Edits to an antibody Fv against a bacterial BolA family transcriptional regulator

The target, a BolA family transcriptional regulator, has this sequence: MSLENKIIQQLQQFSPIHLRVDNESDMHAGPPNRETHFRVEMVAEAFQGLSRVGRHQLIYGLFGDDFQAGLHALSLHLYAPDEWQGHAPQSPQCAGNH

The starting Fv, numbered sequentially along each chain: VH: QVQLQQSGPGLVKPSGTLSLTCAVSGAVMEPFGLWSWVRQSPGRGLEWIGGIFVSGVSEYSPSLKSRVTMSVDQPKNQFSLHLTSVTAADTAVYYCARANGGMGYWGQGTLVTVSS VL: DIQLTQSPSSLSVSVGDRVTITCRASQAINNYLAWYQQKPGKAPKLLLYAATTLQSGVPSRFSGSGSGTDFTLTISSLQPEDFATYYCQHYINSNFFGGGTKVEIK

Nothing here rests on measurement; every structure and every effect on binding is a prediction.

Trial 1. The edits are VH L34K, VH G56T and VL N93F. VH L34, in CDR-H1, rests against target V53, and VH G56, in CDR-H2, has no lasting contact. VL N93, in CDR-L3, hydrogen-bonds to the backbone of target G49 and S51. The predicted consequence for complex formation is a large loss. The variant cannot be placed reliably on the target. Lysine brings a charge to a hydrophobic contact and phenylalanine cannot make the asparagine's hydrogen bonds, so either could be responsible.

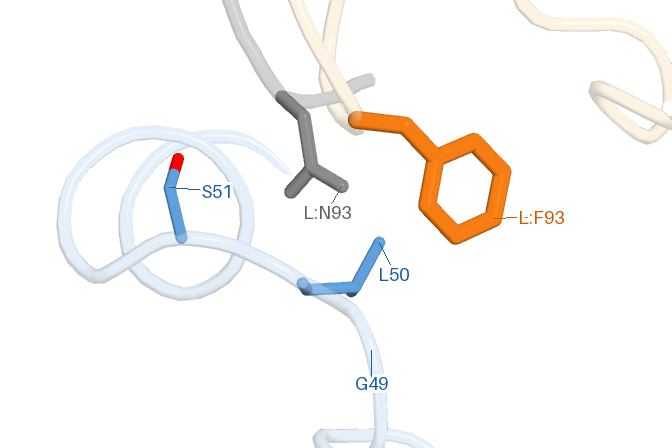
VL N93F on the earlier design's pose beside target G49, L50 and S51, with the old side chain gray, the new one orange and target residues blue. Each close-up shows one of several predicted models, with close polar atoms joined by dashes; a bond that most other predictions lack is treated as absent in the text.

Trial 2. VH S58P changes a CDR-H2 serine that grazes target V53, and VL N93A removes the amide that bonds to the target's G49–S51 loop. Binding-wise, the variant is predicted to be severely impaired. Again no dependable pose emerges. Both variants so far lack a polar side chain at VL 93, which suggests that the loop needs a hydrogen-bonding partner, although proline could also distort CDR-H2.

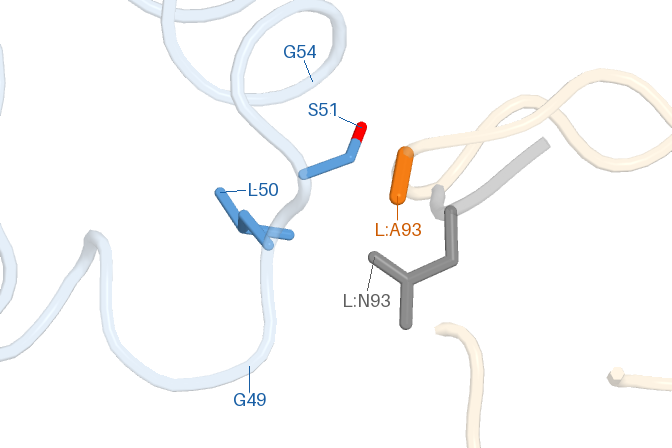
VL N93A on the earlier design's pose, with target G49, L50, S51 and G54.

Trial 3. This trial combines VH F32H, VH N100F and VL N93D. VH F32 lies against target Y60 and F67, VH N100 in CDR-H3 holds no stable contact, and VL N93 bonds to the loop backbone. The variant is predicted to bind the target better and becomes the running best. VH H32 keeps both aromatic partners, while VH F100 covers target Y60, G61, G64 and F67. VL D93 touches target L50 and hydrogen-bonds to S51, including its backbone. VH P31 loses target F67, and VH E59 loses a hydrogen bond to target S51. The new phenylalanine is a plausible source of the gain, since helical glycines leave room for a flat ring, but the three edits are not separated.

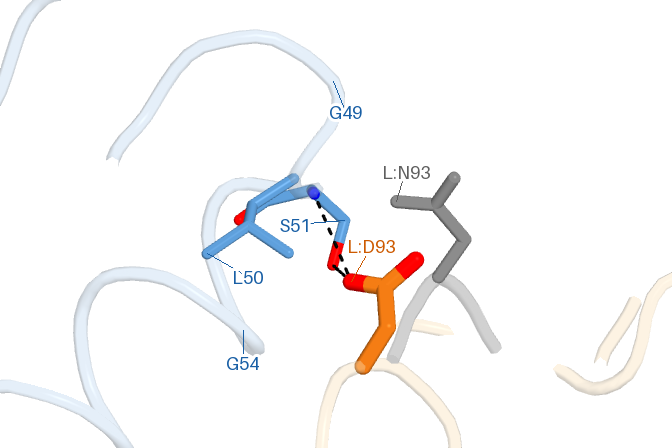
VL N93D with target G49, L50, S51 and G54.

Trial 4. The edits are VH G101H and VL I92L. VH G101 has no regular partner, and VL I92 only skims target L50, G54 and Q57. The binder with both edits is expected to outbind the running best, and it takes that place. VH H101 sits against target G61 and hydrogen-bonds to its backbone. VL L92 settles against target Q57 and L58. Leucine branches farther from the backbone than isoleucine and may fit this helix more closely, though either new contact could account for the gain.

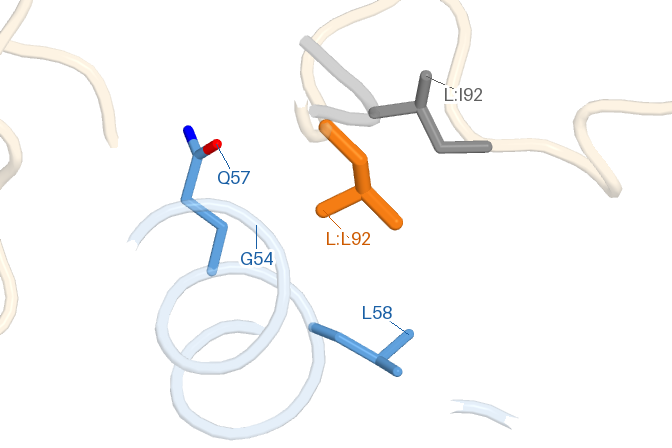
VL I92L with target G54, Q57 and L58.

Trial 5. VH S58R replaces a serine at the fringe of target V53 and N97, and VL L92F replaces the leucine lying against target Q57 and L58. Under these edits, predicted affinity moves sharply downward. The complex has no trustworthy arrangement. Both side chains grow considerably, so crowding at one site or both is a reasonable guess.

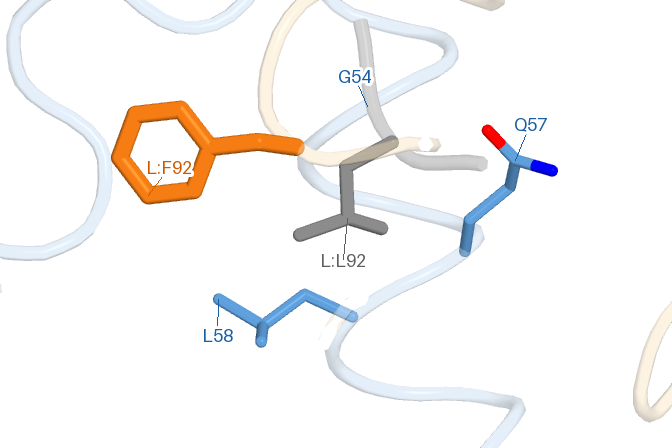
VL L92F on the earlier design's pose, with target G54, Q57 and L58.

Trial 6. VH G33Y is the only edit, at a CDR-H1 glycine with no persistent target contact. It is a predicted gain for binding and is carried forward. The tyrosine just brushes target Q68, which hardly explains the result. Replacing a flexible glycine may steady the loop that carries VH H32 and L34.

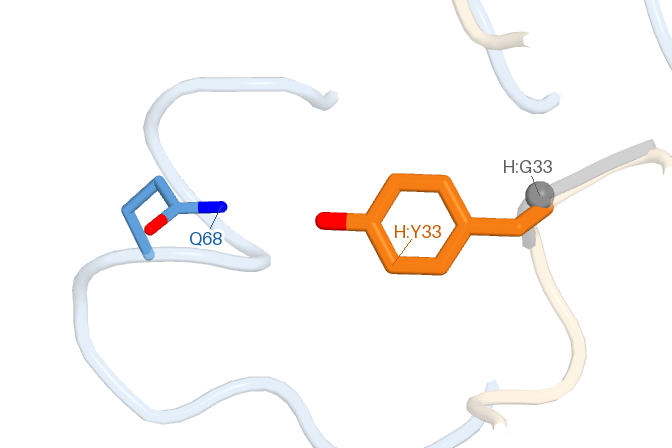
VH G33Y with target Q68.

Trial 7. The edits are VH E59F and VL L92S. VH E59 lies against target S51 and V53, and VL L92 against target G54, Q57 and L58. For complex formation, the computed result is a large loss. The Fv adopts a different pose, in which VH F59 meets target G54 and VL S92 hydrogen-bonds to the backbone of target G49. Serine is probably too small to replace the leucine against the helix, and a ring may suit the polar S51 less well than glutamate does.

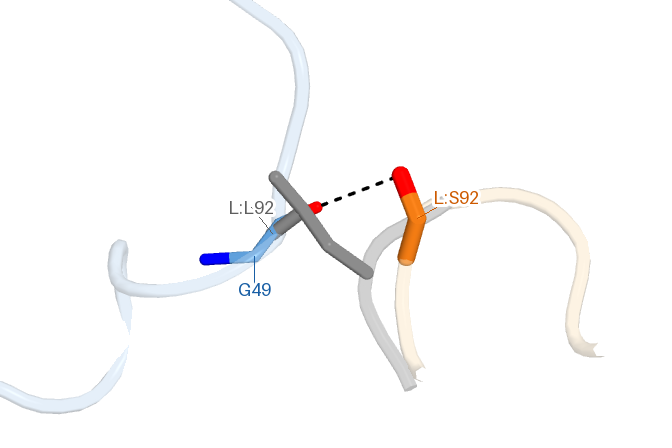
VL L92S with target G49, the old binder laid onto the new pose.

Trial 8. VH F100V shrinks the residue covering target Y60, G61, G64 and F67. VL Y32E replaces a CDR-L1 tyrosine in light contact with target L58. In binding terms, the variant is modelled as greatly impaired. Neither new residue keeps hold of the target. Contacts appear elsewhere, from VH P31 to target F67, VH F53 to target Q57 and VL L92 to target L50, but they do not compensate. Valine likely cannot span the patch that the ring covered, and glutamate is a poor neighbor for leucine.

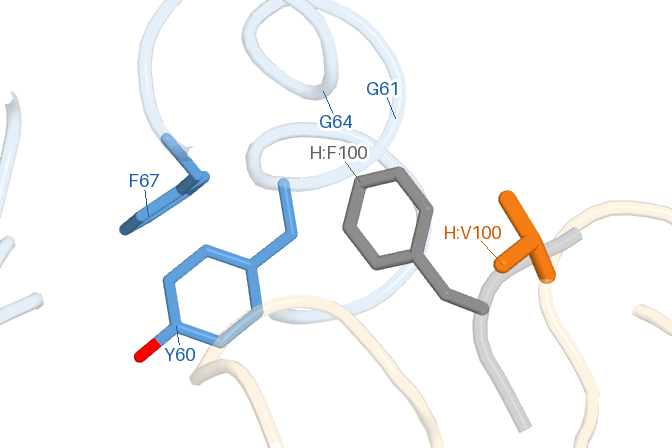
VH F100V with target Y60, G61, G64 and F67.

Trial 9. This trial makes VH E30T, VH L34E and VL N95T. VH E30 grazes target H72, VH L34 rests against target V53, and VL N95 grazes target Q57. The variant is predicted to bind the target much worse. VH T30 stays marginal, VL T95 loses contact, and VH E34 trades target V53 for a hydrogen bond to Q57. VL Y32 gains a bond to the backbone of target L58, while VH F100 loses target G61. Together with trial 1, this suggests that a charge at VH 34 is a poor substitute for hydrophobic contact, though neither trial tests it alone.

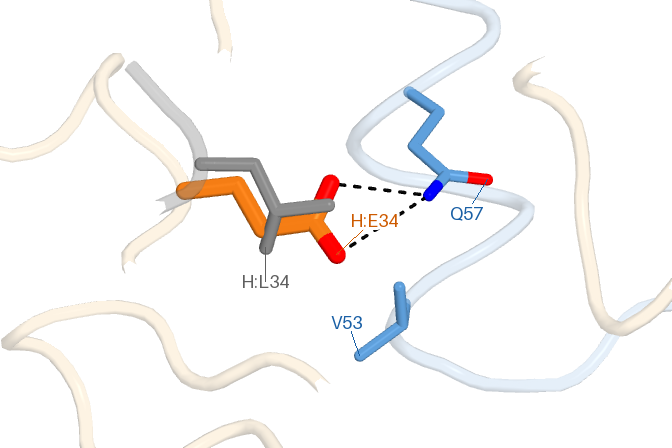
VH L34E with target V53 and Q57.

Trial 10. The edits are VH P31A and VL L92I. The proline lightly touches target Y60, H72 and A73, and the leucine fits against target G54, Q57 and L58. This binder is expected to underperform the running best. VH A31 retains only a faint contact with target Y60, and VL I92 merely skims target L50, G54, Q57 and L58. The looser fit agrees with trial 4 in favoring leucine, but losing the proline's rigidity may also contribute.

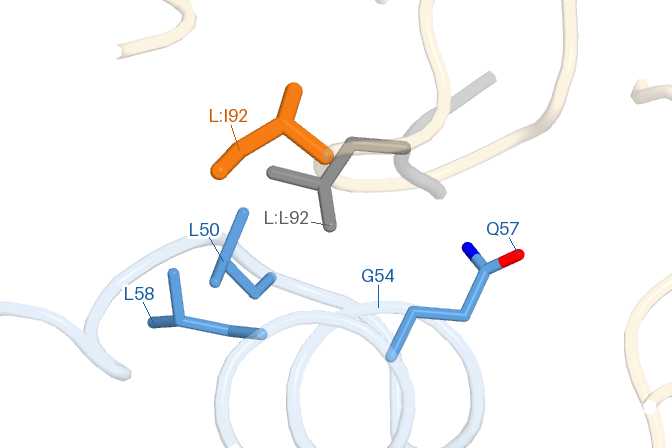
VL L92I with target L50, G54, Q57 and L58.

Trial 11. VH F53K alone replaces the CDR-H2 ring that lies across target V53, H56 and Y60. Under this edit, computed affinity falls steeply. No convincing pose remains. Those three target residues line one face of a helix, and a flexible, charged lysine probably cannot cover it as the ring does.

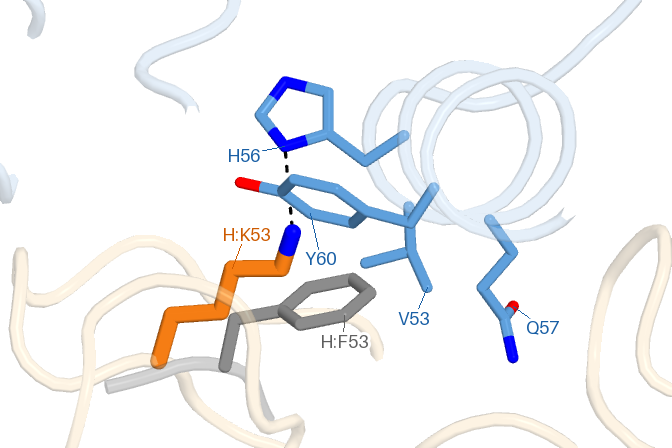
VH F53K with target V53, H56, Q57 and Y60.

Trial 12. The edits are VH F53W, VH V57D and VH F100P. VH F53 contacts target V53, H56 and Y60; VH V57 contacts target R52, V53 and H56; and VH F100 covers the patch from target Y60 to F67. The combination is a large predicted loss for binding. The Fv has no well-defined position on the target. Three hydrophobic contacts change at once, so the result cannot show whether tryptophan alone would fit, or whether aspartate could pair with target R52.

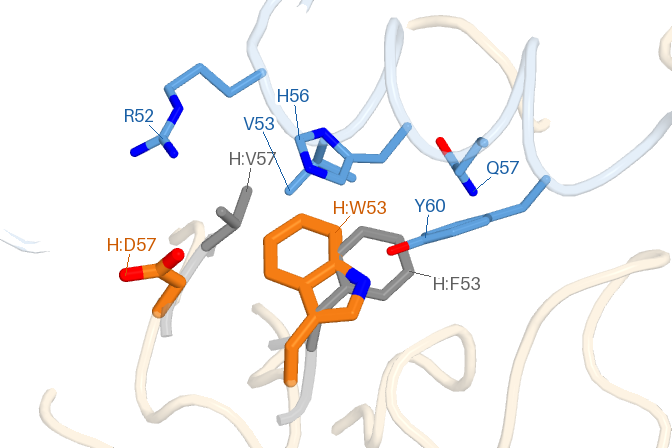
VH F53W and VH V57D on the earlier design's pose, with target R52, V53, H56, Q57 and Y60.

Trial 13. VH S58T adds a methyl group to the serine at the edge of target V53. The predicted effect on complex formation is no real difference, and the running best keeps serine. Threonine makes the same glancing contact. The position appears to tolerate a small, similar residue, which does not establish that it would accept the proline or arginine tried earlier.

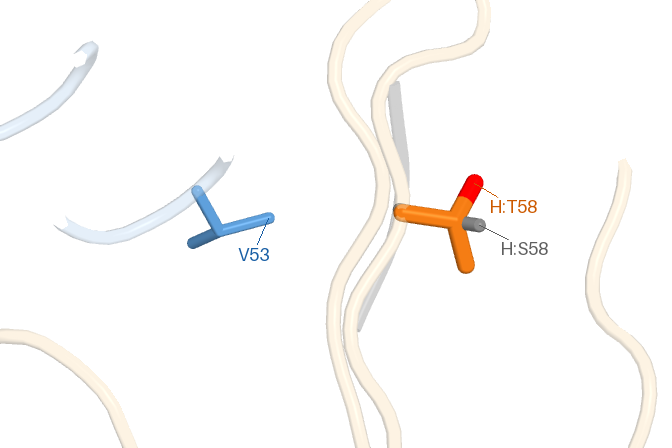
VH S58T with target V53.

Trial 14. VH S55D in CDR-H2 and VL S94L in CDR-L3 replace two serines that have no sustained contact with the target. Binding-wise, the variant is predicted to be improved, and it becomes the running best. Neither new side chain engages the target, and VL L92 loses its contact with target G54. The contacts leave this gain unexplained; an effect on loop shape or overall charge is possible.

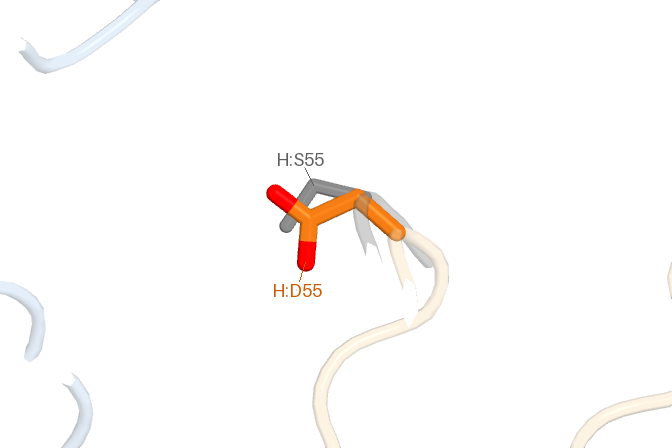
VH S55D, with no target residue near enough to be drawn.

Trial 15. VH E30D shortens an acidic side chain that just reaches target H72. The variant is predicted to bind about as well, and the edit is not kept. Aspartate has no lasting contact, which suggests that the slight touch on H72 contributes little.

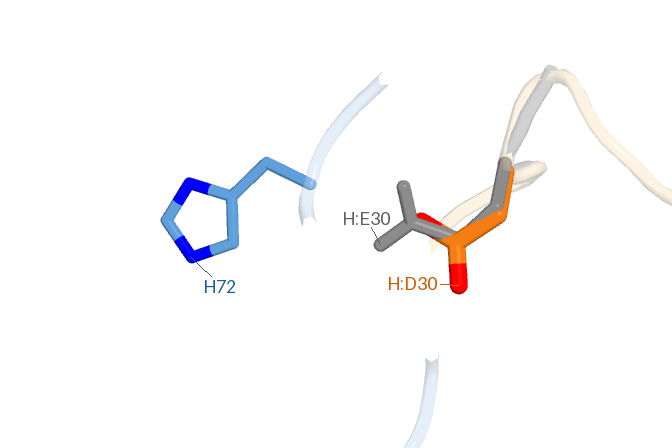
VH E30D with target H72.

Trial 16. The edits are VH F53L, VH H101Y and VL Y32F. VH F53 spans target V53, H56 and Y60, VH H101 touches target G61 and bonds to its backbone, and VL Y32 rests against target L58. This binder is expected to fall far short of the running best. VH Y101 and VL F32 preserve their predecessors' contacts, but VH L53 keeps only target H56. VH V57 also loses target V53, while VH P31 gains target Y60. The smaller side chain at VH 53 is the likeliest cause, implying that hydrophobicity without the ring's breadth is insufficient.

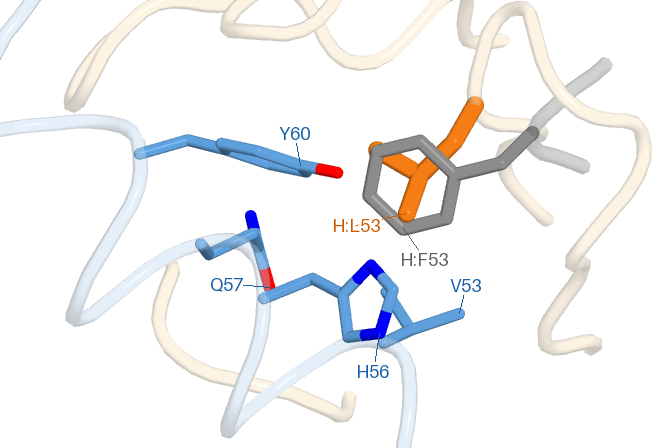
VH F53L with target V53, H56, Q57 and Y60.

The best design overall is that of trial 14, which carries VH F32H, G33Y, S55D, N100F and G101H with VL I92L, N93D and S94L. It is predicted to bind far better than the starting Fv, with a confidently modelled interface.

Its sequence: VH: QVQLQQSGPGLVKPSGTLSLTCAVSGAVMEPHYLWSWVRQSPGRGLEWIGGIFVDGVSEYSPSLKSRVTMSVDQPKNQFSLHLTSVTAADTAVYYCARAFHGMGYWGQGTLVTVSS VL: DIQLTQSPSSLSVSVGDRVTITCRASQAINNYLAWYQQKPGKAPKLLLYAATTLQSGVPSRFSGSGSGTDFTLTISSLQPEDFATYYCQHYLDLNFFGGGTKVEIK

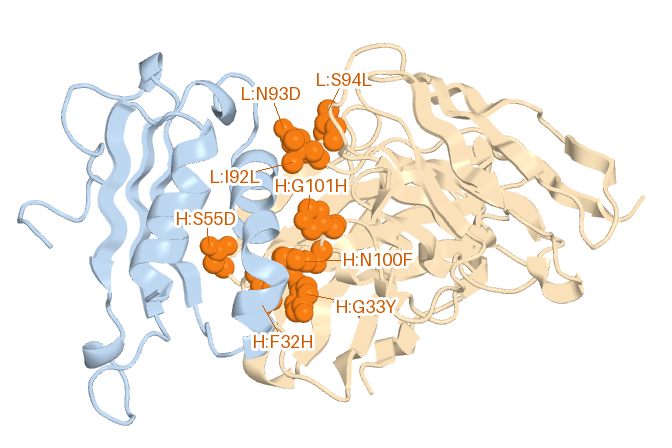
The whole final complex, with the target pale blue, the binder pale orange and the side chains that differ from the start as orange spheres.

The predictions favor a binder that covers the target's helical surface from R52 to F67 and hydrogen-bonds to the loop just before it. Phenylalanine is preferred at VH 53, across target V53, H56 and Y60, and at VH 100, over target Y60, G61, G64 and F67. VH H32 adds a ring beside target Y60 and F67, and VH L34 and V57 give nonpolar cover to target V53. VL 92 favors leucine against target Q57 and L58, with the ring of VL Y32 also meeting L58.

The favored polar contacts are a short hydrogen-bonding side chain at VL 93 and glutamate at VH 59, both directed at target S51, and a bond from VH 101 to the backbone of target G61. The backbones of VL Y91 and D93 also bond to target Q57. VH Y33 is worth keeping, as is the pair VH D55 and VL L94, although direct contacts explain neither gain.

The clearest change to avoid is lysine at VH 53. On weaker evidence from combined edits, the predictions also disfavor smaller side chains at VH 53 or 100, a charge at VH 34, proline or arginine at VH 58, nonpolar residues at VL 93, and isoleucine, serine or phenylalanine at VL 92.